The target was the anti-silencing protein a-like protein from Trypanosomatidae, possibly a single domain of it.

Target sequence: MATRVELQKVQVMGANPTKFDDPIRLHIVLEVFENPPKEAIDVTFTWSPVWDFPVDQELDEMEVGPLTTLGRHEFTIESDPPSVVDIPDPTGPTALIVSLRYKGREFLHIGYNITVTCDGDLPDVFTSAEQLTRHLGKCYPKVRDISWDEPTPEPPPPSASDSESTPDSAGAPSKRARREGGASS

Starting minibinder sequence: MILKEYRFKLKDGRWMIVRLEEDEDGEKRQNLIRERDGEEEYIHELDYTIPFDYQALLVKRKVERR

A model of the two together, with the target as the first chain:
């Protein structure tokens, strides 16, 4: 069964390979087959290590659409580049992940295998991106069937705060300090 | 068919493997593989336009700095 929205094309814009700190630009072509979604699509760009190194770098977040008509939609999205100061070793294999979500549900996941090379000698510490070149390689798009018409999922219940959130503590007395919110007007 | 590979041991005892392989059509691939408890997991296809020994050097450096 065809999905409501399909990916027709994703293309890296500009030079590739290019400088590590150039903005990342992608041109995306989607097709809407039925019931055009009425709300915007949330886009996130993530620079992610390839293995058990948990230092992901959230590069950017933006909205596109809504995709209010049937048929073809094209847009170019642009993300700030990764930063060398937040990455212990920017060289070698890494990944760019671009996620498109509708009402919090990811319907399109685009992964790029990337290698970062260094011109000249490899310093112990990178203080600038001048020597670094990024190479976006194979693209692994994945389309997921989601519940397009369902409301935004409720935030996961906080296991610790479900009792706390019912300030049964009659926290009302002590809570006034926070609400503060009202008084701040 | 494995043409060449480098193996780098992580501090937790797992291995990172950078492997140059040739498929049945003669196409070469560079792969990043993680070995855990004797099992290999192909985790990343590396850019074949980058020289294999240089790819391995970059991976080695990253393994040594963890």
């Amino acid at each position: 069964m065809a999905t409501r929205v399909e990916l027709q094309k994703v293309q890296v814009m500009g030079a590739n390979p290019t400088k590590f700190d150039d903005p990342i630009r992608l041109h995306i072509v989607l097709e809407v087959f039925e019931n055009p979604p009425k709300e915007a699509i949330d886009v996130t760009f993530t620079w992610s290590p390839v293995w058990d190194f948990p230092v992901d770098q959230e590069l950017d977040e933006m909205e596109v659409g809504p995709l209010t008509t049937l048929g073809r939609h094209e847009f170019t999205i642009e993300s700030d580049p990764p930063s060398v100061v937040d990455i212990p070793d920017p060289t070698g294999p890494t990944a760019l992940i671009v996620s498109l979500r509708y009402k919090g549900r990811e319907f399109l996941h685009i992964g790029y295998n990337i290698t970062v090379t260094c011109d000249g000698d490899l310093p112990d510490v990178f203080t600038s991106a001048e020597q670094l070149t990024r190479h976006l390689g194979k693209c692994y798009p994945k389309v997921r069937d989601i519940s397009w018409d369902e409301p935004t999922p409720e935030p996961p219940p906080p296991s610790a705060s479900d009792s706390e959130s019912t300030p049964d503590s009659a926290g009302a007395p002590s809570k006034r300090a926070r609400r503060e919110g009202g008084a701040s007007s | 068919m494995i043409l060449k590979e480098y193996r780098f041991k992580l501090k937790d005892g797992r291995w990172m493997i950078v492997r140059l392989e040739e498929d049945e059509d003669g196409e070469k691939r560079q792969n990043l593989i993680r070995e855990r408890d004797g099992e290999e997991e192909y985790i990343h296809e590396l850019d074949y336009t980058i020289p294999f020994d240089y790819q391995a050097l970059l991976v080695k450096r990253k393994v040594e700095r963890r």

All structures and effects described here were computed, and none was measured by experiment.

## Variant 1: N31F

The substitution N31F lay in the binder's third strand, where the asparagine had no steady contact with the target. The variant ranked about the same as the starting design, which remained the working design. The phenylalanine found no steady partner either, so its added hydrophobic surface probably contributed little. Elsewhere, binder R66 gained a salt bridge with target D52, without evident benefit.

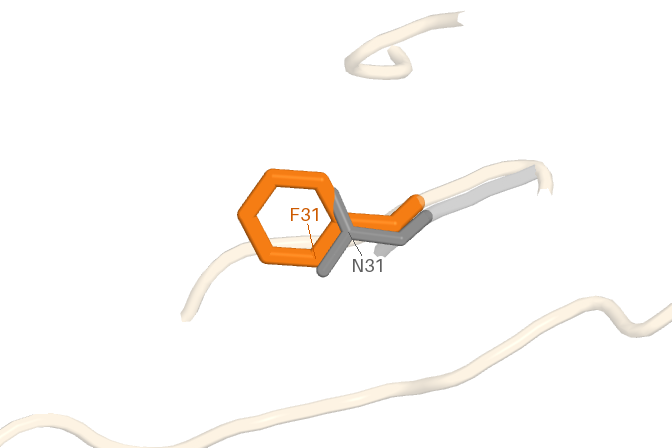
N31F, with no target residue close enough to be drawn; close-ups show the old side chain in gray, the new one in orange and target residues in blue. Only one of the repeated predictions is pictured each time, with dashes for its possible hydrogen bonds; a bond that most other predictions lack is treated as absent in the text.

## Variant 2: H44F and Q55H

Binder H44, in the fourth strand, packed against target V50 and N113 and hydrogen-bonded to the backbone of T94, while binder Q55, in the helix, only grazed target T115. With H44F and Q55H the design ranked better, and it became the working design.

F44 gave up the hydrogen bond but lay against target V50, P93, T94, N113 and I114. H55 both packed against target T115 and hydrogen-bonded to it. A nonpolar ring plausibly suited the partly hydrophobic patch around V50 and P93, but either substitution could have supplied the gain.

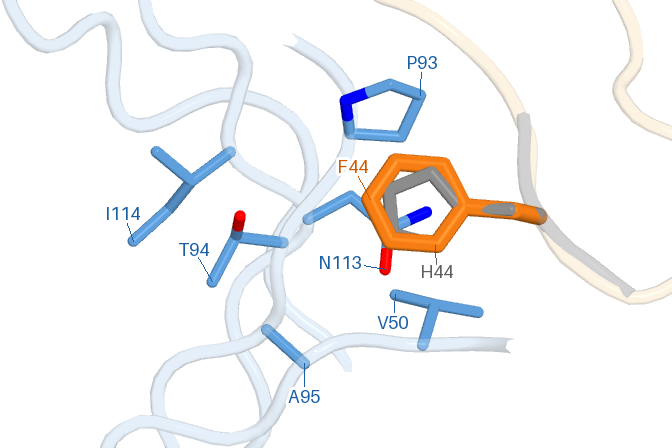
H44F with target V50, P93, T94, A95, N113 and I114.

## Variant 3: E45M, I50V and R61S

These substitutions sampled a strand, a loop and the helix of the binder. E45 made a backbone hydrogen bond to target N113 and a salt bridge with K138, and I50 rested on target T115, T117 and H135. R61 paired with target D89, packed against L122 and hydrogen-bonded to the backbone of P123. The variant ranked far worse than the working design.

V50 kept the isoleucine's partners, and M45 kept the backbone bond but could only pack against target K138. S61 scarcely reached the target, although binder R65 took over the bonds to D89 and P123. Removing the charges at 45 and 61 was the likeliest cause.

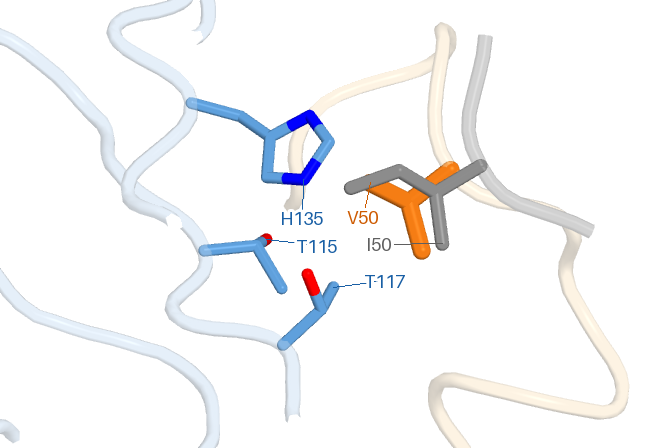
I50V with target T115, T117 and H135.

## Variant 4: L10R and V59Y

Binder L10, in the first strand, lay against target W51, and helical V59 against target P93. Combining L10R with V59Y made the design rank worse. R10 left the tryptophan for a salt bridge with target D52. Y59 still touched target P93, but binder L32 no longer did. The new charge pair apparently did not repay the lost hydrophobic packing, though the bulk of the tyrosine may also have mattered.

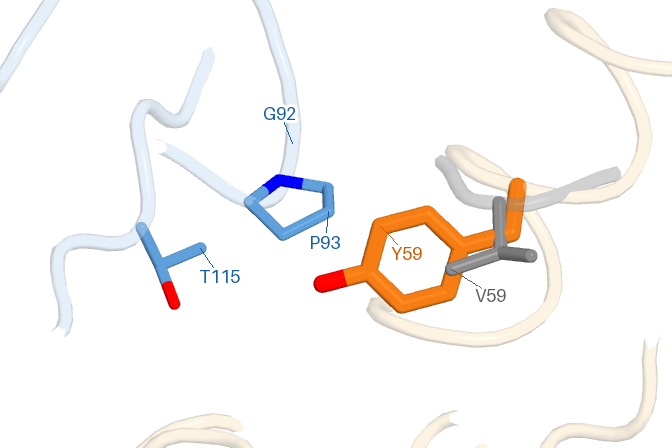
V59Y with target G92, P93 and T115.

## Variant 5: F44W

F44W enlarged the binder ring that sat against target V50, P93, T94, N113 and I114. This variant ranked worse. The tryptophan reached target A95 but lost V50 and I114, and binder R29 came near the like charge of target K138. The larger indole probably could not settle where the phenyl ring had.

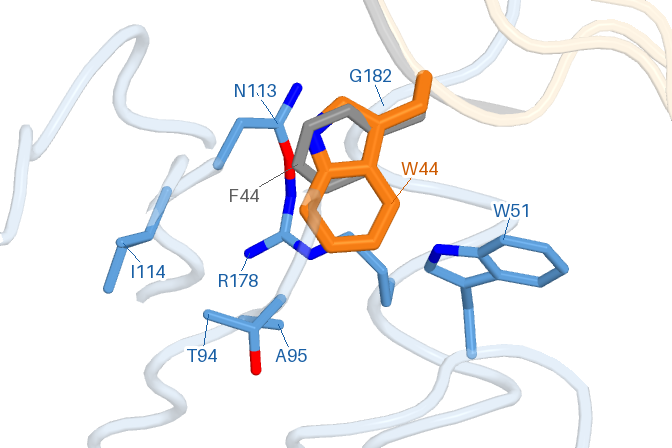
F44W, with the old binder laid onto the new pose, among target residues including W51, T94, A95, N113 and I114.

## Variant 6: L10I, F44Y and L46W

Before these substitutions, binder L10 touched target W51, F44 occupied the patch between target V50 and I114, and L46, on the same strand as F44, packed against target P93. The result ranked worse than the working design.

Y44 retained the phenylalanine's contacts and added a hydrogen bond to the backbone of target I114. However, I10 lost steady contact, and W46 left P93 and merely brushed target T115. The lost leucine packing offered a more evident explanation than the tyrosine did.

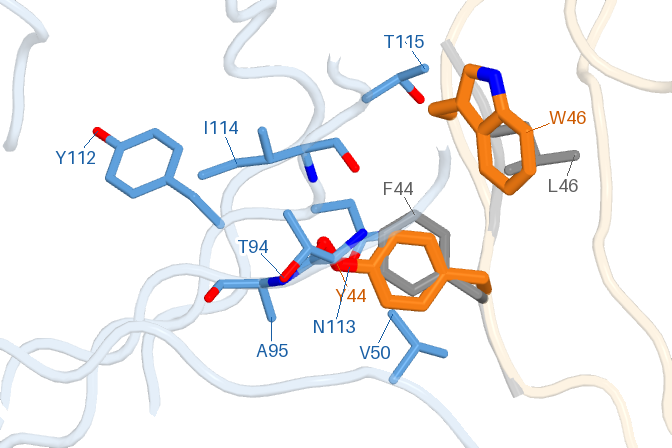
F44Y and L46W with target V50, T94, A95, Y112, N113, I114 and T115.

## Variant 7: L32W, K62Q and R65Y

Binder L32, in the third strand, packed against target W51 and P93. On the helix, K62 lay against target W51 and G92, formed a salt bridge with D89 and hydrogen-bonded to the backbones of D89 and T91. Binder R65 bonded to the backbone of target D124.

The variant ranked far worse. Its position on the target could not be predicted with confidence, so no new contacts could be assigned. Crowding by the tryptophan and the removal of positive charge beside acidic target loops were both possible causes.

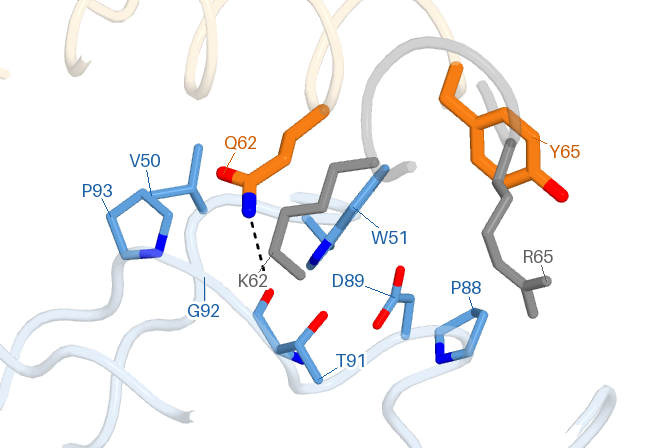
K62Q and R65Y with target residues including W51, D89, T91, G92 and P93.

## Variant 8: F44L, L57A and R66K

Here the binder's F44, lying across target V50, P93 and their neighbors, changed together with L57, which grazed target L122, and the terminal R66, which paired with target D52. A worse ranking followed. Neither A57 nor K66 made steady contact. L44 kept target N113 but otherwise moved to A95 and G111. Leaving the V50 and P93 patch may have been costly, although its effect could not be separated from the other losses.

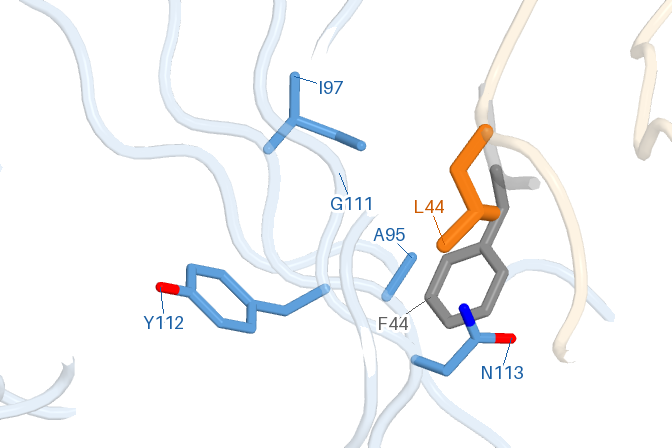
F44L, with the old binder laid onto the new pose, beside target A95, I97, G111, Y112 and N113.

## Variant 9: L57K

L57K put a charge on the binder's helix where leucine had only lightly touched target L122. The ranking was essentially unchanged, and the working design was kept. Lysine made the same glancing contact, which suggested a peripheral position able to accommodate a long, flexible polar side chain.

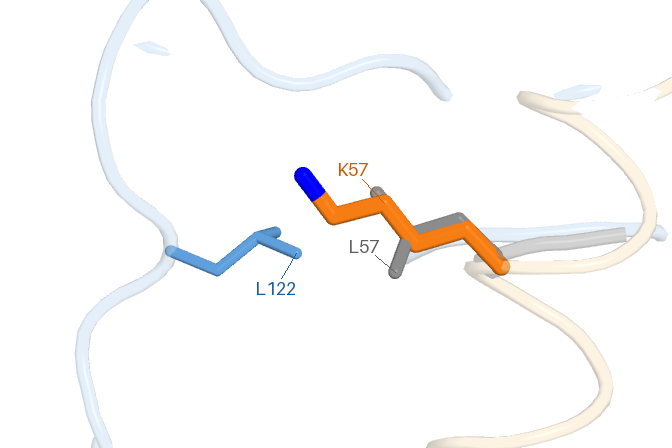
L57K with target L122.

## Variant 10: L32V and D47T

Binder L32 spanned target W51 and P93, while the loop residue D47 made faint contact with target T115, H135 and G137. With L32V and D47T, the design ranked worse. The shorter valine held on to W51 but not P93, binder L46 also lost P93, and T47 had no steady partner. Thinner packing over the target proline was a reasonable explanation, though D47T may have contributed.

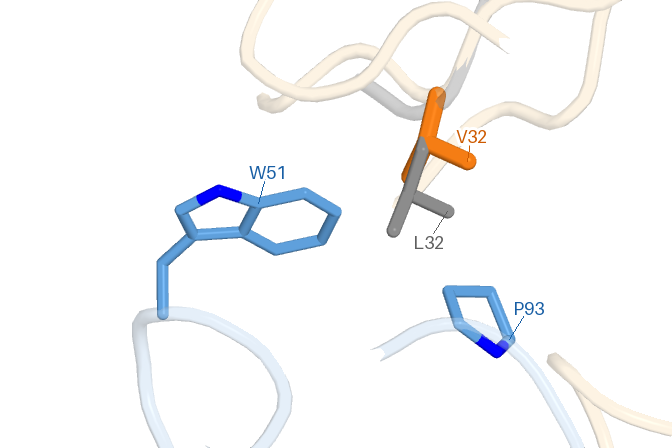
L32V with target W51 and P93.

## Variant 11: F44M, L58K and K62Q

Binder F44 covered the patch from target V50 to I114, and helical L58 packed against target G92 and L122. One turn further along, K62 held the target's D89 to G92 loop through packing, hydrogen bonds and a salt bridge. This combination ranked far worse.

M44 kept target V50, P93 and N113 but lost T94 and I114. K58 touched target T91 and G92 and no longer L122. Q62 preserved the hydrogen bonds to the target backbone but could not form the salt bridge with D89. Both variants carrying K62Q had fallen sharply, consistent with a need for the charge, though neither tested it alone.

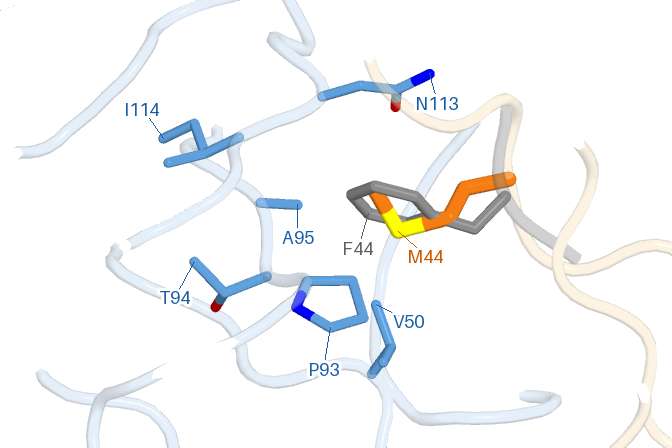
F44M with target V50, P93, T94, A95, N113 and I114.

## Variant 12: N31F, Y48L and F52L

N31F returned, joined by Y48L in a binder loop and F52L in the helix. None of the original residues had a steady contact with the target. The variant ranked better and took over as the working design.

The new side chains made no steady contact either. Elsewhere, binder V59 lost target P93 and binder R29 approached target K138, so the contacts did not explain the gain. Since N31F alone had been neutral, the leucines or the combination may have acted through the binder's own structure.

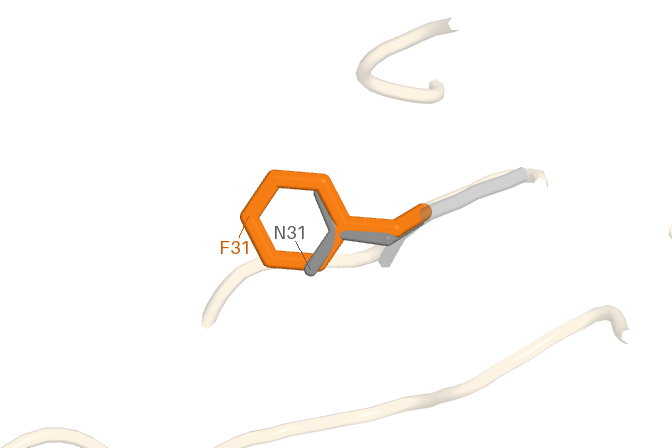
N31F, with no target residue near enough to be drawn.

## Variant 13: F44T

F44T placed a small polar side chain where the binder's ring had packed against target V50, P93, T94, N113 and I114. The variant ranked level with the working design and was not carried forward.

T44 kept target V50 and hydrogen-bonded to N113. In addition, binder I43 packed against target W51, and binder K62 gained a salt bridge with target D52. These gains may have offset the smaller contact surface. An aromatic ring was evidently not essential at 44, at least in this background.

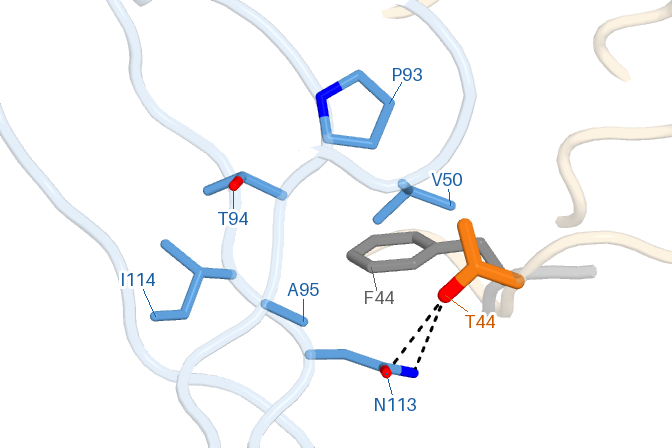
F44T with target V50, P93, T94, A95, N113 and I114.

## Variant 14: R34L, H55N and R66Q

In the working design, binder R34, on the third strand, grazed target W51, H55 packed against target T115, and R66 lay against target F53. Substituting all of them left the ranking about where it was, and the working design stayed.

L34 and Q66 had no steady partners, and N55 only just reached T115. Meanwhile, binder Y42 gained packing with target V50, and binder V59 regained target P93. Small losses and gains may have cancelled.

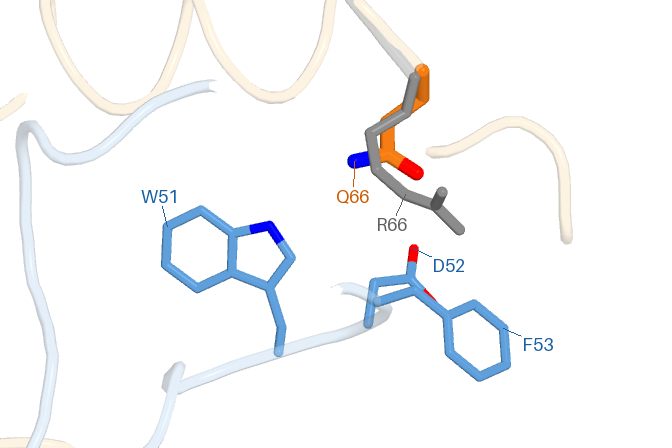
R66Q with target W51, D52 and F53.

## Variant 15: E45P and R61I

Binder E45 bonded through its backbone to target N113 and paired with K138. Binder R61 engaged target D89, L122 and the backbone of P123. The variant carrying E45P and R61I ranked far worse.

The binder shifted on the target. P45 kept a backbone bond to target N113 and packed against N113 and Y140, while I61 retained only target L122. Binder L57 and L58 lost L122, and R65 lost its bond to target D124. As in variant 3, the salt bridges from 45 and 61 disappeared together, and nonpolar contacts seemed a poor replacement. Proline may also have strained the strand.

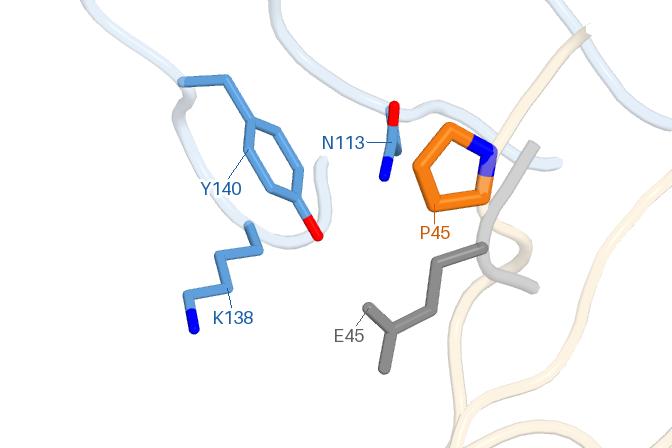
E45P with target N113, K138 and Y140.

## Variant 16: R66Q

R66Q was now made alone, at the binder's last residue, where arginine packed against target F53. It ranked better, and this variant became the working design.

Q66 only skimmed target W51 and D52, but binder K62 now packed against D52 and formed a salt bridge with it. Removing a nearby positive charge may have favored that pairing, although the same bridge had appeared in variant 13 with R66 present. The companion substitutions in variant 14 may have masked the benefit of R66Q.

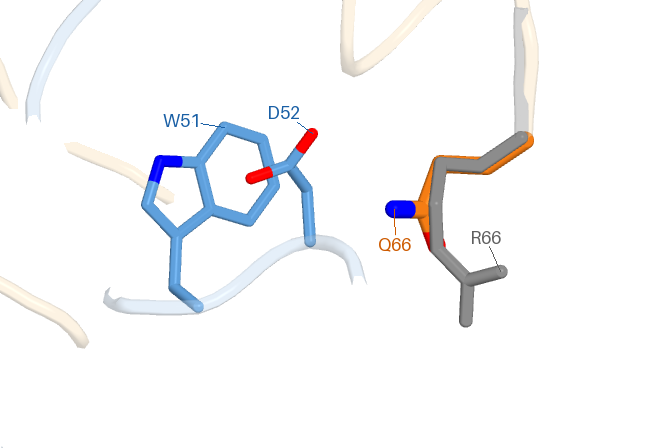
R66Q, with the old binder laid onto the new pose, beside target W51 and D52.

## Variant 17: I50Q

I50Q made a binder loop position polar where isoleucine had packed against target T115 and H135. The design ranked worse for it. Q50 touched target T117 instead, and although binder D47 gained a hydrogen bond to T115, binder K62 lost its packing against target D52. This stretch of target strand seemed to prefer a branched hydrophobic side chain, in keeping with the contacts that valine had preserved in variant 3.

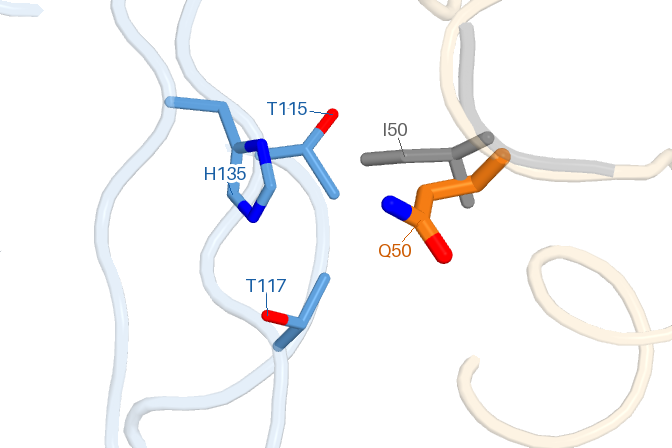
I50Q with target T115, T117 and H135.

## Variant 18: Y42E, E45L and D47T

These substitutions ran along the binder's fourth strand into the following loop. Y42 grazed target R179, E45 bonded to target N113 and K138, and D47 lightly touched target T115 and H135. The variant ranked far worse.

The binder again shifted. E42 had no steady partner and T47 only brushed T115. L45 kept the backbone bond to N113 but traded the K138 salt bridge for packing. New bridges from binder R14 and R34 to target D52 did not rescue the design. Every variant lacking E45 had fallen sharply, and this one did so with R61 intact, which pointed to the glutamate without isolating it.

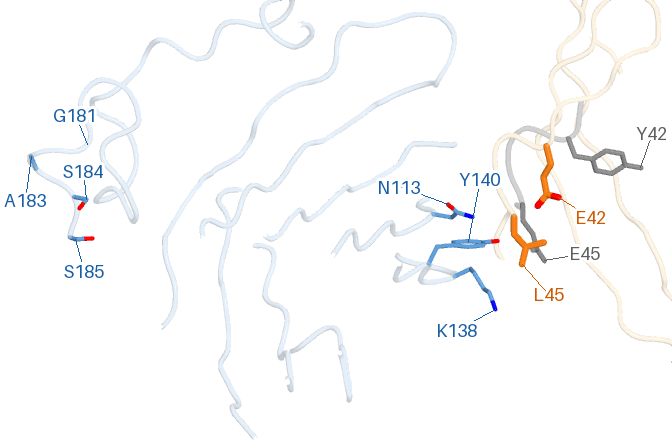
E45L and Y42E with target residues including N113, K138 and Y140.

## The final design and the target's preferences

Variant 16 was the best design overall. It carried N31F, H44F, Y48L, F52L, Q55H and R66Q, ranked far better than the starting design, and had a confidently predicted interface.

Final sequence: MILKEYRFKLKDGRWMIVRLEEDEDGEKRQFLIRERDGEEEYIFELDLTIPLDYHALLVKRKVERQ

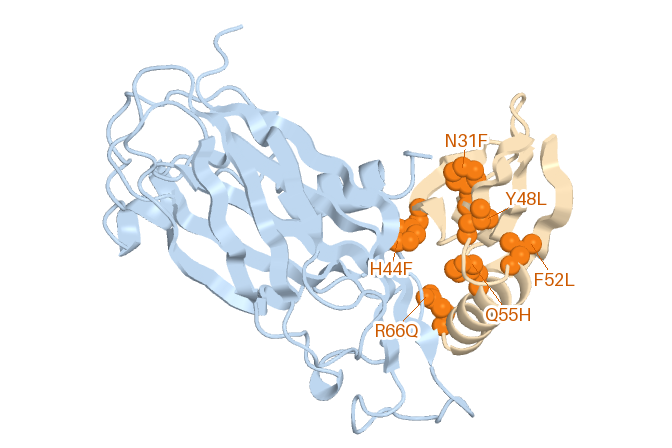
The final complex, with the target in pale blue, the binder in pale orange and side chains that differ from the start as orange spheres.

The predictions favored hydrophobic packing bordered by matched charges. Binder M16, L32, I43, V59 and V63 surrounded target W51, L46 covered target P93, and L58 reached target L122. Along the target's strand, binder I50 and H55 met T115, while Y54 packed against T117 and bonded to the backbone of C118. Position 50 favored a branched hydrophobic residue over glutamine. At 44, beside target V50 and N113, phenylalanine and threonine served about equally, whereas tryptophan ranked worse.

Among the charges, the predictions favored glutamate at binder 45 opposite target K138, arginine at 61 opposite D89, and lysine at 62 between D89 and D52, although each was only ever replaced alongside other residues. Binder R65 also paired with target D124 in the final model. Position 57 tolerated lysine, and glutamine outranked arginine at 66. The changes to avoid, by these predictions, were neutralizing the charges at 45, 61 and 62 and, less certainly, reshaping the leucines that packed against target W51 and P93.